# Fitting a nanobody to the acidic face of NrdH-redoxin

The target is NrdH-redoxin, a small bacterial redox protein, and the binder is a 117-residue nanobody. Every structure and outcome here is a computed prediction, with no measured affinity behind it.

Target sequence: MPKKVVVYSTPTCPHCVTVKKYLQDKGISYTDLDVAQDQDAREEMMEKTGRMAVPVVMVDENVIVGFDKAKLDQLLS

Starting nanobody: QVQLVESGGGLVQPGGSLRLSCAASRSDSSDTRMGWYRQAPGKERESVASHSSLGSTYYADSVKGRFTISRDNAKNTVYLQMNSLKPEDTAVYYCTTREVGSKDRSWGQGTQVTVSS

Modelled complex:
């Protein structure tokens, strides 16, 4: 089964751009939720992490705050 | 595609109360956020309140202290108790639901709330 990948981001956040490029370069399909424009996405992120820091990456049930390449490499191998 | 059925709208005097209900036809996922948006004539649709399946709530600043959202997960139903209504609350109220982590959202057809003397 392919893993479900979700990114909570804003368009101008540099680390958000970096993590999206990382996923694109690996050919990983992901859902991009813009927490600046989407109030429900913002509330989802707060419920899962307790903070308003972007990016947040979910890989199935795993929640990663920020761009953690080593952990993403492990989860997406 | 989930179908949403709103009820409870109507005409009420300032200071009055209404209770909106929204039932979802079904849910194959328990991890959803349900809630209410509203749109007044000439304005953009705005979030009013929302409730996750896990119990977290959101309220727009303009309704805090006056509106209360609640949710019955077993019935896939969300309720909005609207107290101390003001003319500024006049709008079409739309129920909405979305699975967490998804862009896919379902909308109800809307129910009119009119607050007028």
């Amino acid at each position: 089964m392919p893993k479900k990948v979700v990114v909570y981001s804003t368009p101008t956040c540099p680390h958000c751009v970096t993590v999206k490029k990382y996923l694109q370069d690996k050919g990983i399909s992901y859902t991009d939720l813009d927490v600046a424009q989407d109030q429900d996405a913002r509330e989802e992120m707060m419920e899962k992490t307790g903070r308003m820091a972007v990016p947040v990456v979910m890989v199935d049930e795993n929640v990663i705050v920020g761009f953690d390449k080593a952990k993403l490499d492990q989860l997406l191998s | 595609q989930v179908q949403l059925v709103e009820s409870g709208g109507g005409l009420v005097q300032p200071g009055g109360s209404l209770r909106l209900s929204c039932a979802a036809s079904r849910s194959d996922s328990s991890d959803t956020r349900m809630g209410w948006y509203r749109q007044a004539p000439g304005k953009e649709r705005e979030s009013v309140a929302s409730h996750s399946s896990l119990g977290s709530t959101y309220y727009a600043d303009s309704v805090k202290g006056r509106f209360t959202i609640s949710r019955d997960n077993a019935k896939n139903t969300v309720y909005l108790q609207m107290n101390s209504l003001k003319p500024e609350d006049t709008a079409v109220y739309y129920c909405t639901t979305r699975e967490v982590g998804s862009k896919d959202r379902s909308w109800g057809q809307g129910t009119q709330v009119t607050v007028s003397s």

Numbering runs sequentially along each chain, without an antibody scheme.

The starting design sits against an acidic helix. From CDR1, Arg33 forms a salt bridge with target Glu47, which CDR2 also reaches through Ser52, Leu54 and Ser56. Binder Tyr58 rests on target Gln39 and Glu43, and framework Tyr37 hydrogen-bonds to target Asp40. In CDR3, Arg98 pairs with target Asp38 and Glu44, Arg105 pairs with target Asp38 and Asp40, and Val100 and Gly101 meet target Glu44.

Each candidate adds mutations to the template, the best nanobody so far, and is judged against it.

## CDR3 and its neighbours

Up, down or flat: how does Ser52→His with Arg98→His and Glu99→Arg affect binding?

Prediction: Down, by a wide margin. The model cannot place this candidate reliably. In the template, Ser52 hydrogen-bonds to target Glu47, Arg98 holds two target carboxylates, and Glu99 only grazes target Glu44. Histidine is shorter than arginine and mostly uncharged, so losing the salt bridges at 98 is a plausible cause.

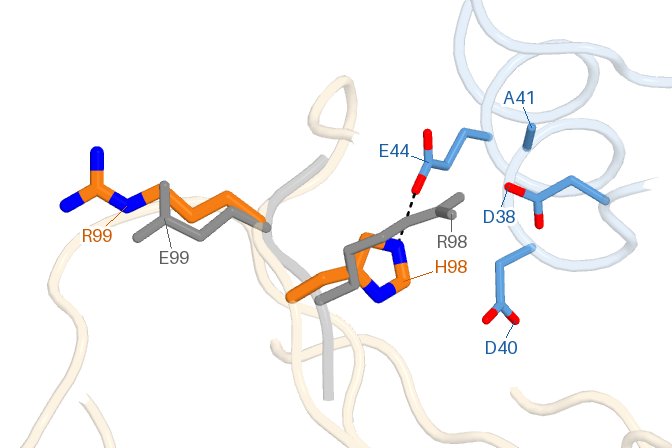
Arg98→His and Glu99→Arg near target Asp38, Asp40 and Glu44, with old side chains gray, new ones orange and target residues blue. The close-ups each come from a single predicted structure, whose polar contacts are dashed; the text counts only contacts that most of the models share.

Does a candidate with Tyr58→Phe and Val100→Trp gain or lose affinity?

Prediction: It gains affinity. Phe58 keeps the tyrosine's contacts with target Gln39 and Glu43. Where valine touched only target Glu44, Trp100 also lies against Lys4, Val6, Lys48 and Met58, with a backbone hydrogen bond to Lys4. Binder Gly101 adds a bond to target Thr31, while Arg98 lets go of target Glu44. Covering greasy surface with a broad ring probably helps, though neither mutation is tested alone. This candidate becomes the template.

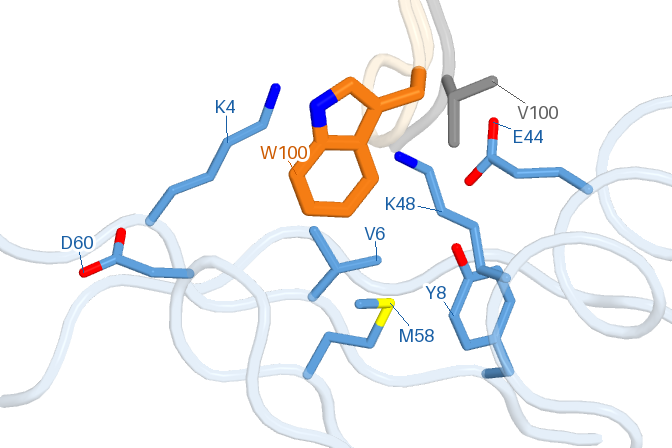
Val100→Trp among target Lys4, Val6, Glu44, Lys48 and Met58.

Is Gly101→Pro with Arg105→His a gain-of-affinity change?

Prediction: No, it sharply reduces affinity. Pro101 touches target Lys4 and Val6 and keeps the backbone bond to target Thr31, but loses the one to Glu44. Trp100's bond to target Lys4 also goes. His105 offers target Asp40 a hydrogen bond where arginine made salt bridges with both Asp38 and Asp40. Proline's missing backbone NH and the lost charge could each contribute.

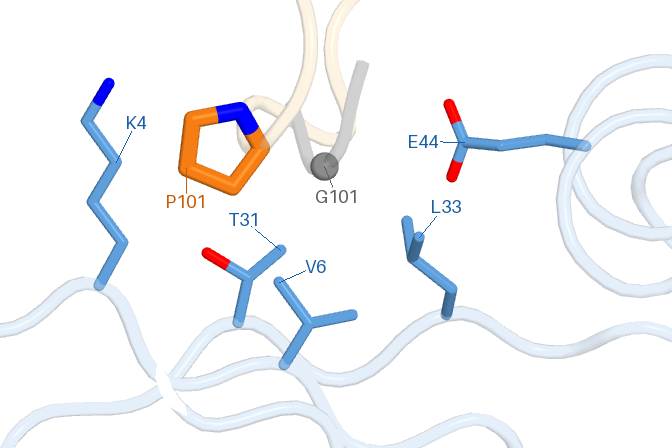
Gly101→Pro beside target Lys4, Val6, Thr31 and Glu44.

## CDR2 along the helix

Is Ser52→Tyr with Leu54→Phe beneficial, detrimental or neutral?

Prediction: Strongly detrimental. Tyr52 bonds to target Glu43 in place of serine's partner, Glu47, and Phe54 hardly reaches Glu47, where leucine used to rest. Binder Arg33 loses its salt bridge to that glutamate too. Leaving this carboxylate with so few partners may be the cost.

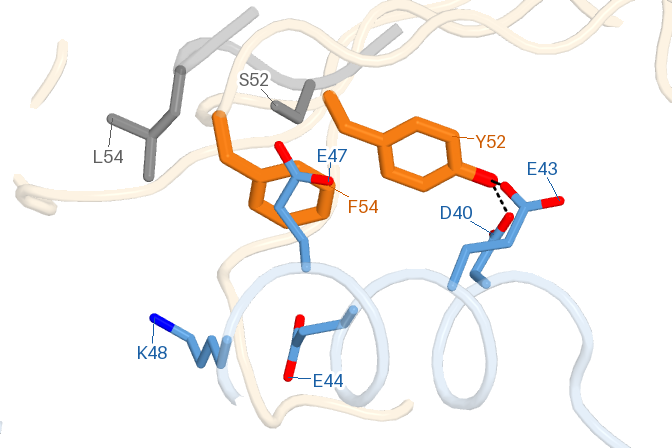
Ser52→Tyr and Leu54→Phe near target Glu43, Glu44 and Glu47.

Which way does binding move with Thr32→Tyr, Ser52→Tyr and Leu54→Arg: up, down or flat?

Prediction: Roughly flat. Binder position 32 makes no lasting contact either way. Tyr52 lies along target Glu43, Glu44 and Glu47, bonding to Glu43 and the Asp40 backbone. Binder Arg33 again leaves Glu47, pairing with Asp40 and Glu43, but now Arg54 supplies a replacement salt bridge. It also sits near the like charge of target Lys48, so gains and losses may cancel. The template stays.

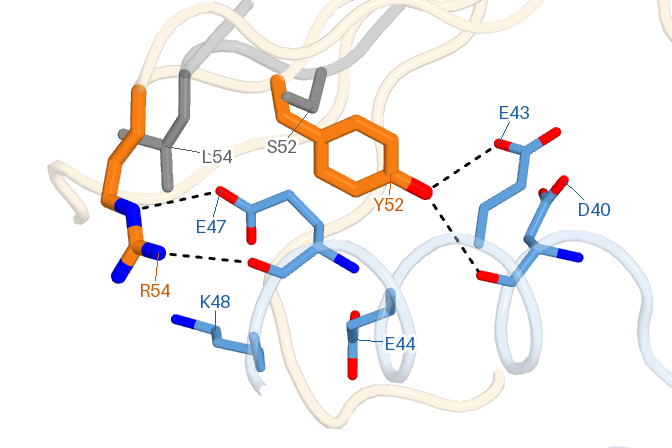
Ser52→Tyr and Leu54→Arg alongside target Asp40, Glu43, Glu47 and Lys48.

## Position 58 and the middle of CDR3

Do Phe58→Asp, Trp100→Leu and Gly101→Lys together gain or lose affinity?

Prediction: They lose a great deal. No dependable bound arrangement emerges, so only the old contacts can guide us. Aspartate would put a negative charge near target Glu43, leucine would cover less of the patch around target Val6 and Met58, and lysine adds bulk where glycine's backbone bonds to the target.

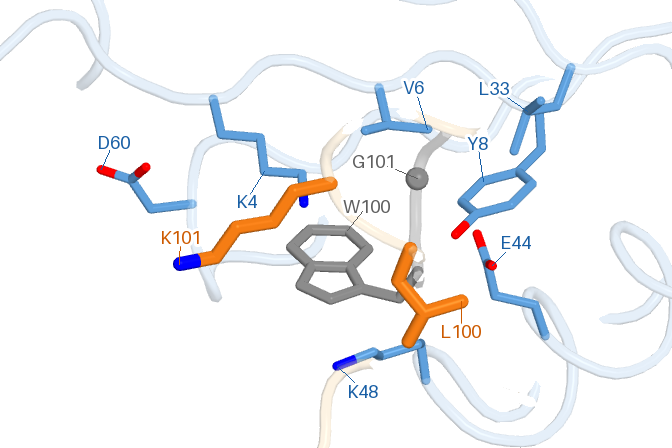
Trp100→Leu and Gly101→Lys, overlaid on the earlier design's pose, near target Lys4, Val6, Glu44 and Lys48.

Does combining Asp31→Pro, Phe58→Tyr and Gly101→Lys improve affinity?

Prediction: No, affinity falls steeply. Again the placement is uncertain. Proline cannot keep binder Asp31's salt bridge to target Lys48, and Lys101 may crowd the loop or be repelled by target Lys4. Tyr58 is a weaker suspect, since the starting design accommodates it.

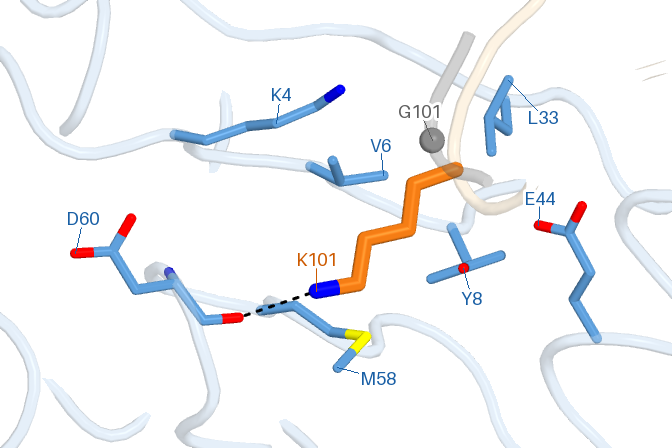
Gly101→Lys near target Lys4, Val6, Leu33 and Glu44.

## The edges of the helix

Which label fits Ser56→Asn with Glu99→Asp: beneficial, detrimental or neutral?

Prediction: Detrimental. Asn56 still touches and hydrogen-bonds to target Glu47, but lacks the backbone bond that Ser56 made. Asp99, like the glutamate, merely brushes target Glu44. Binder Gly101 loses its bond to target Thr31, and Arg105 its salt bridge to target Asp38. New bonds to target Glu43 apparently do not make up for this.

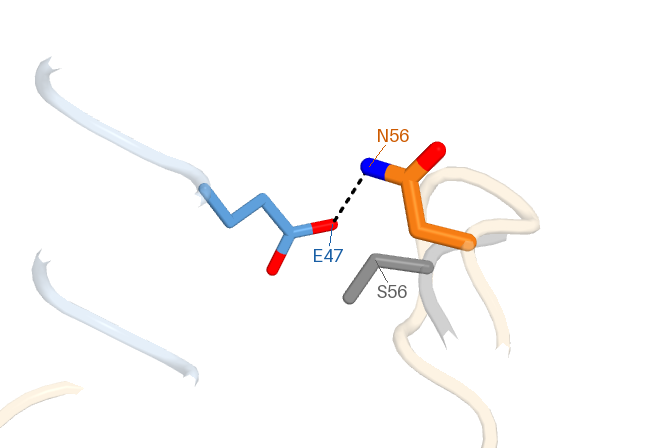
Ser56→Asn beside target Glu47.

Do Asp31→Trp, Ser56→Lys and Phe58→Gln send binding up, down or neither?

Prediction: Far down. Trp31 gives up the salt bridge to target Lys48 for a glancing touch on Glu47. Lys56 drops serine's bonds to Glu47 and scarcely reaches target Gln39, while Gln58 loses the ring's packing on the helix. Even on an acidic face, an added lysine seems of little use without a carboxylate in reach.

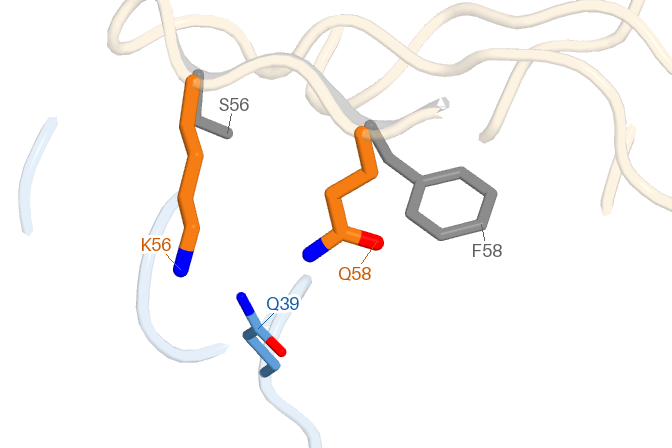
Phe58→Gln and Ser56→Lys near target Gln39, with the old binder overlaid on the new pose.

Is affinity gained or lost with Asp31→Tyr, Leu54→Tyr and Phe58→Glu?

Prediction: Lost, heavily. Tyr54 rests on target Glu47 as leucine did, but Tyr31 finds no partner and Glu58 only skims target Gln39. Binder Arg33 and Ser52 both release Glu47, and Tyr37 releases target Asp40. Exchanging a ring for a carboxylate beside target Glu43 may unsettle the whole contact.

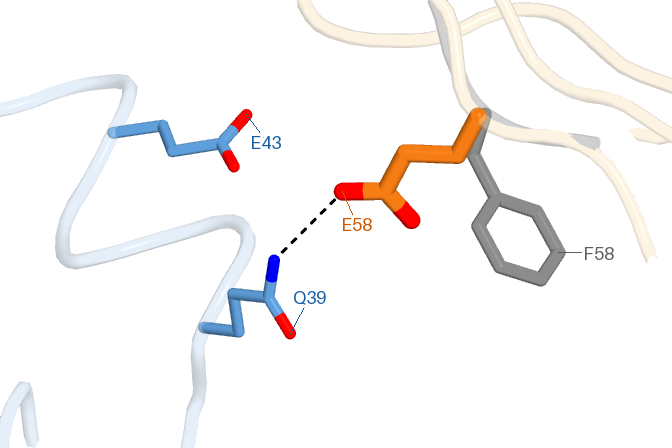
Phe58→Glu near target Gln39 and Glu43, with the old binder overlaid on the new pose.

## Charges across the three loops

Would Asp31→Asn, Leu54→Phe and Gly101→Lys raise affinity?

Prediction: No, they lower it greatly. The model settles on no trustworthy complex. Asn31 removes the charge facing target Lys48, and Phe54 alters the packing on target Glu47. All three candidates with Lys101 have now failed to dock convincingly, which suggests a backbone-bonded position with little room, although lysine never arrives alone.

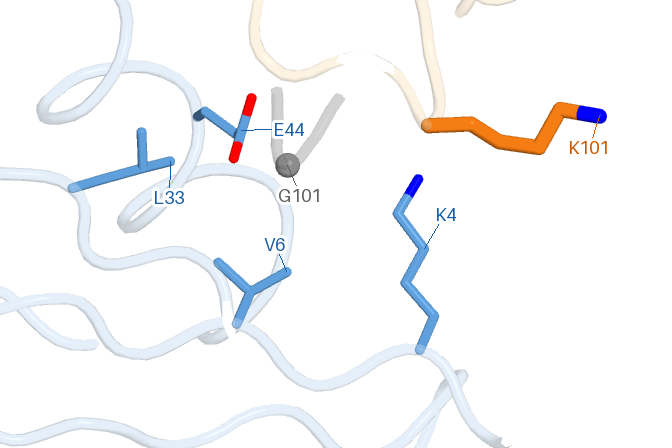
Gly101→Lys, overlaid on the earlier design's pose, beside target Lys4, Val6, Leu33 and Glu44.

How should we label Ser52→Tyr, Leu54→Arg and Arg105→Lys: beneficial, detrimental or neutral?

Prediction: Beneficial. Tyr52 replaces serine's bond to target Glu47 with packing along Glu43, Glu44 and Glu47, plus bonds to Glu43 and the Glu44 backbone. Binder Arg33 moves from Glu47 to Asp40 and Glu43, and binder Ser50 also bonds to Glu43. Arg54 makes only faint contact, and Lys105 keeps the salt bridge to target Asp40 but not Asp38.

The earlier candidate with Tyr52 and Arg54 came out flat, but it differs at both 32 and 105, so the gain cannot be pinned on lysine. All three mutations enter the template.

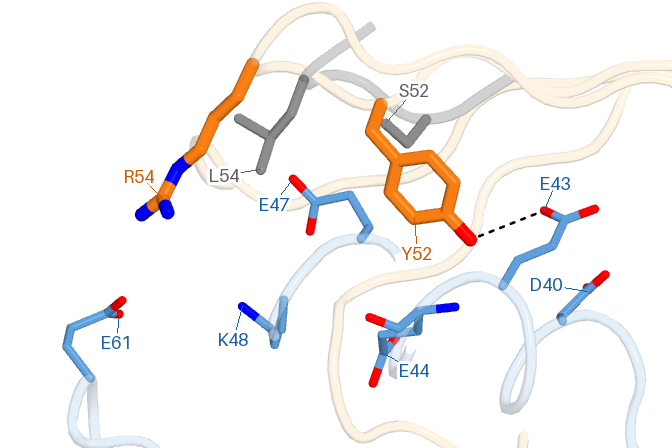
Ser52→Tyr and Leu54→Arg near target Glu43, Glu44, Glu47 and Glu61.

With Phe58→Leu, Arg98→Asn and Ser102→Asn, is binding up, down or flat?

Prediction: Down, steeply. Phe58 now spans target Glu43, Met46 and Glu47, whereas leucine reaches only Glu43. Asn98 abandons arginine's salt bridges with target Asp38 and Asp40, and Asn102 loses a marginal touch on target Leu33. Reduced packing and lost charge pairing are both likely contributors.

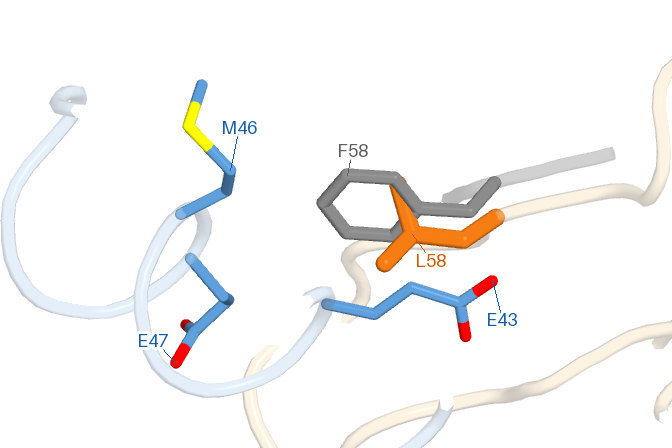
Phe58→Leu beside target Glu43, Met46 and Glu47.

## Aromatic contacts on the helix and strands

Does the nanobody gain or lose affinity with Tyr52→Ser, Trp100→Phe and Lys105→Arg?

Prediction: It loses a lot. The two reversions restore Ser52's bond to target Glu47 and Arg105's bridge to target Asp38, but the tyrosine's packing goes. Phe100 keeps the backbone bond to target Lys4 and touches Glu44, Lys48 and Met58, yet no longer packs against Lys4, Val6 or Asp60. A smaller ring may cover too little, though the reversions could share the blame.

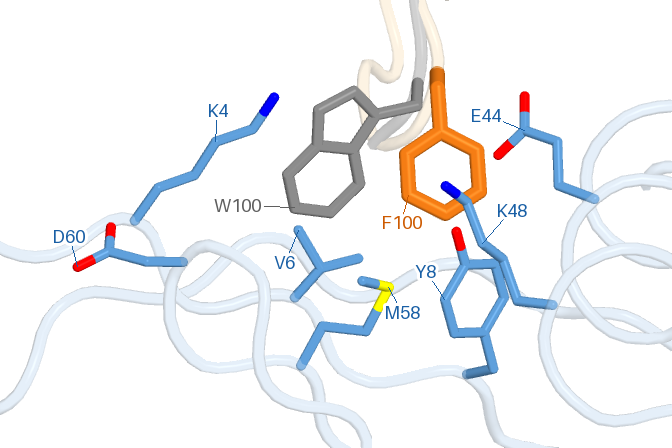
Trp100→Phe among target Lys4, Val6, Lys48, Met58 and Asp60.

Is Phe58→Val with Trp100→Asn and Ser102→Gly an affinity-raising combination?

Prediction: No, it cuts affinity severely. The candidate has no reliable docked position. Ser102 contributed little contact, but the other mutations remove one ring from the helix and another from the strands. Small, polar asparagine looks poorly suited to target Val6 and Met58.

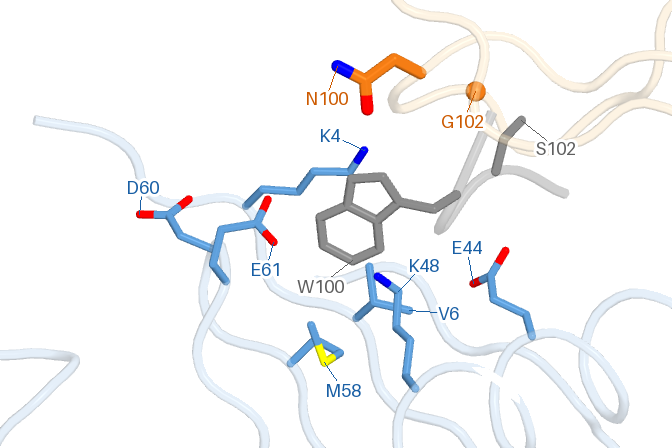
Trp100→Asn and Ser102→Gly, overlaid on the earlier design's pose, near target Lys4, Val6, Lys48 and Met58.

## CDR1 and the end of the helix

Beneficial, detrimental or neutral: what about Asp31→Ala with Ser102→Arg?

Prediction: Detrimental. Ala31 loses the salt bridge to target Lys48, while also escaping the like charge of target Glu61. Arg102 only brushes target Leu33, as serine did. The lost bridge may matter here because nothing replaces it, but the contacts leave the cause open.

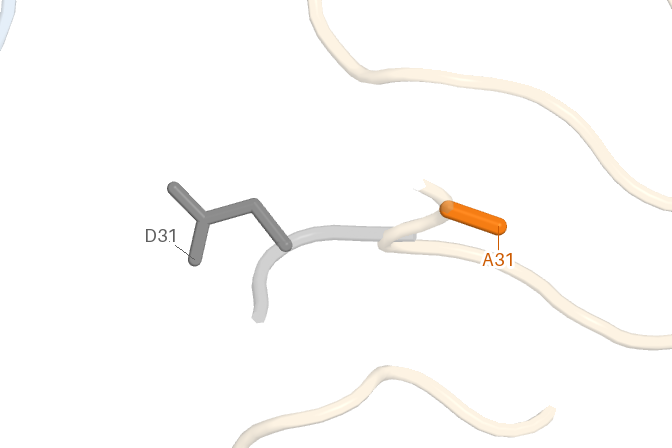
Asp31→Ala, with the old binder overlaid on the new pose and no target residue close enough to draw.

Where do Asp31→Ser, Thr32→Tyr and Thr57→Ile take binding: up, down or flat?

Prediction: Up. Ser31 also gives up target Lys48, but binder position 32, previously idle, now lays a tyrosine across target Glu44, Glu47 and Lys48 and hydrogen-bonds to Glu47. Binder Arg54 gains a bond to the Glu47 backbone, and Glu99 pairs with target Lys4. Position 57 stays out of contact. Tyr32 plausibly compensates for the lost bridge, but it made no steady contact in an earlier candidate, so its role seems to depend on its neighbours. These mutations carry forward.

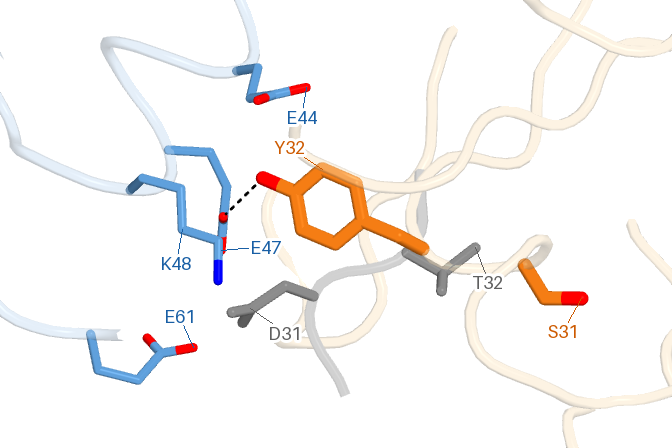
Thr32→Tyr and Asp31→Ser near target Glu44, Glu47, Lys48 and Glu61.

## What this target wants

That last candidate is the best overall, with a confidently modelled interface and far better predicted binding than the start.

Final nanobody: QVQLVESGGGLVQPGGSLRLSCAASRSDSSSYRMGWYRQAPGKERESVASHYSRGSIFYADSVKGRFTISRDNAKNTVYLQMNSLKPEDTAVYYCTTREWGSKDKSWGQGTQVTVSS

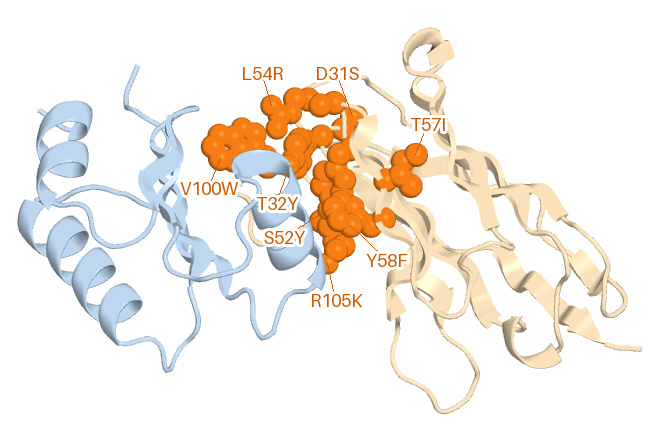
The final complex, with the target pale blue, the binder pale orange and side chains that differ from the start as orange spheres.

The predictions favor positive charges placed within reach of the target's carboxylates. Binder Arg33 pairs with Asp40 and Glu43, Arg54 with Glu47, Arg98 with Asp38 and Asp40, and Lys105 with Asp40. One charge runs the other way, with binder Glu99 meeting target Lys4.

They also favor aromatic rings along the helix. Binder Tyr32, Tyr37 and Tyr52 combine packing with hydrogen bonds, while Phe58 rests on target Glu43. Position 100 appears to need a large ring, with tryptophan covering target Val6, Met58 and their neighbours. Beside it, glycine at 101 suits the backbone bonds to target Thr31 and Glu44.

The modelled losses argue against lysine or proline at binder position 101, smaller residues at 100, non-aromatic ones at 58, and giving up arginine at 98. Binder Asp31 appears dispensable when other contacts take over. Since every candidate carries several mutations, these preferences are inferences from combinations.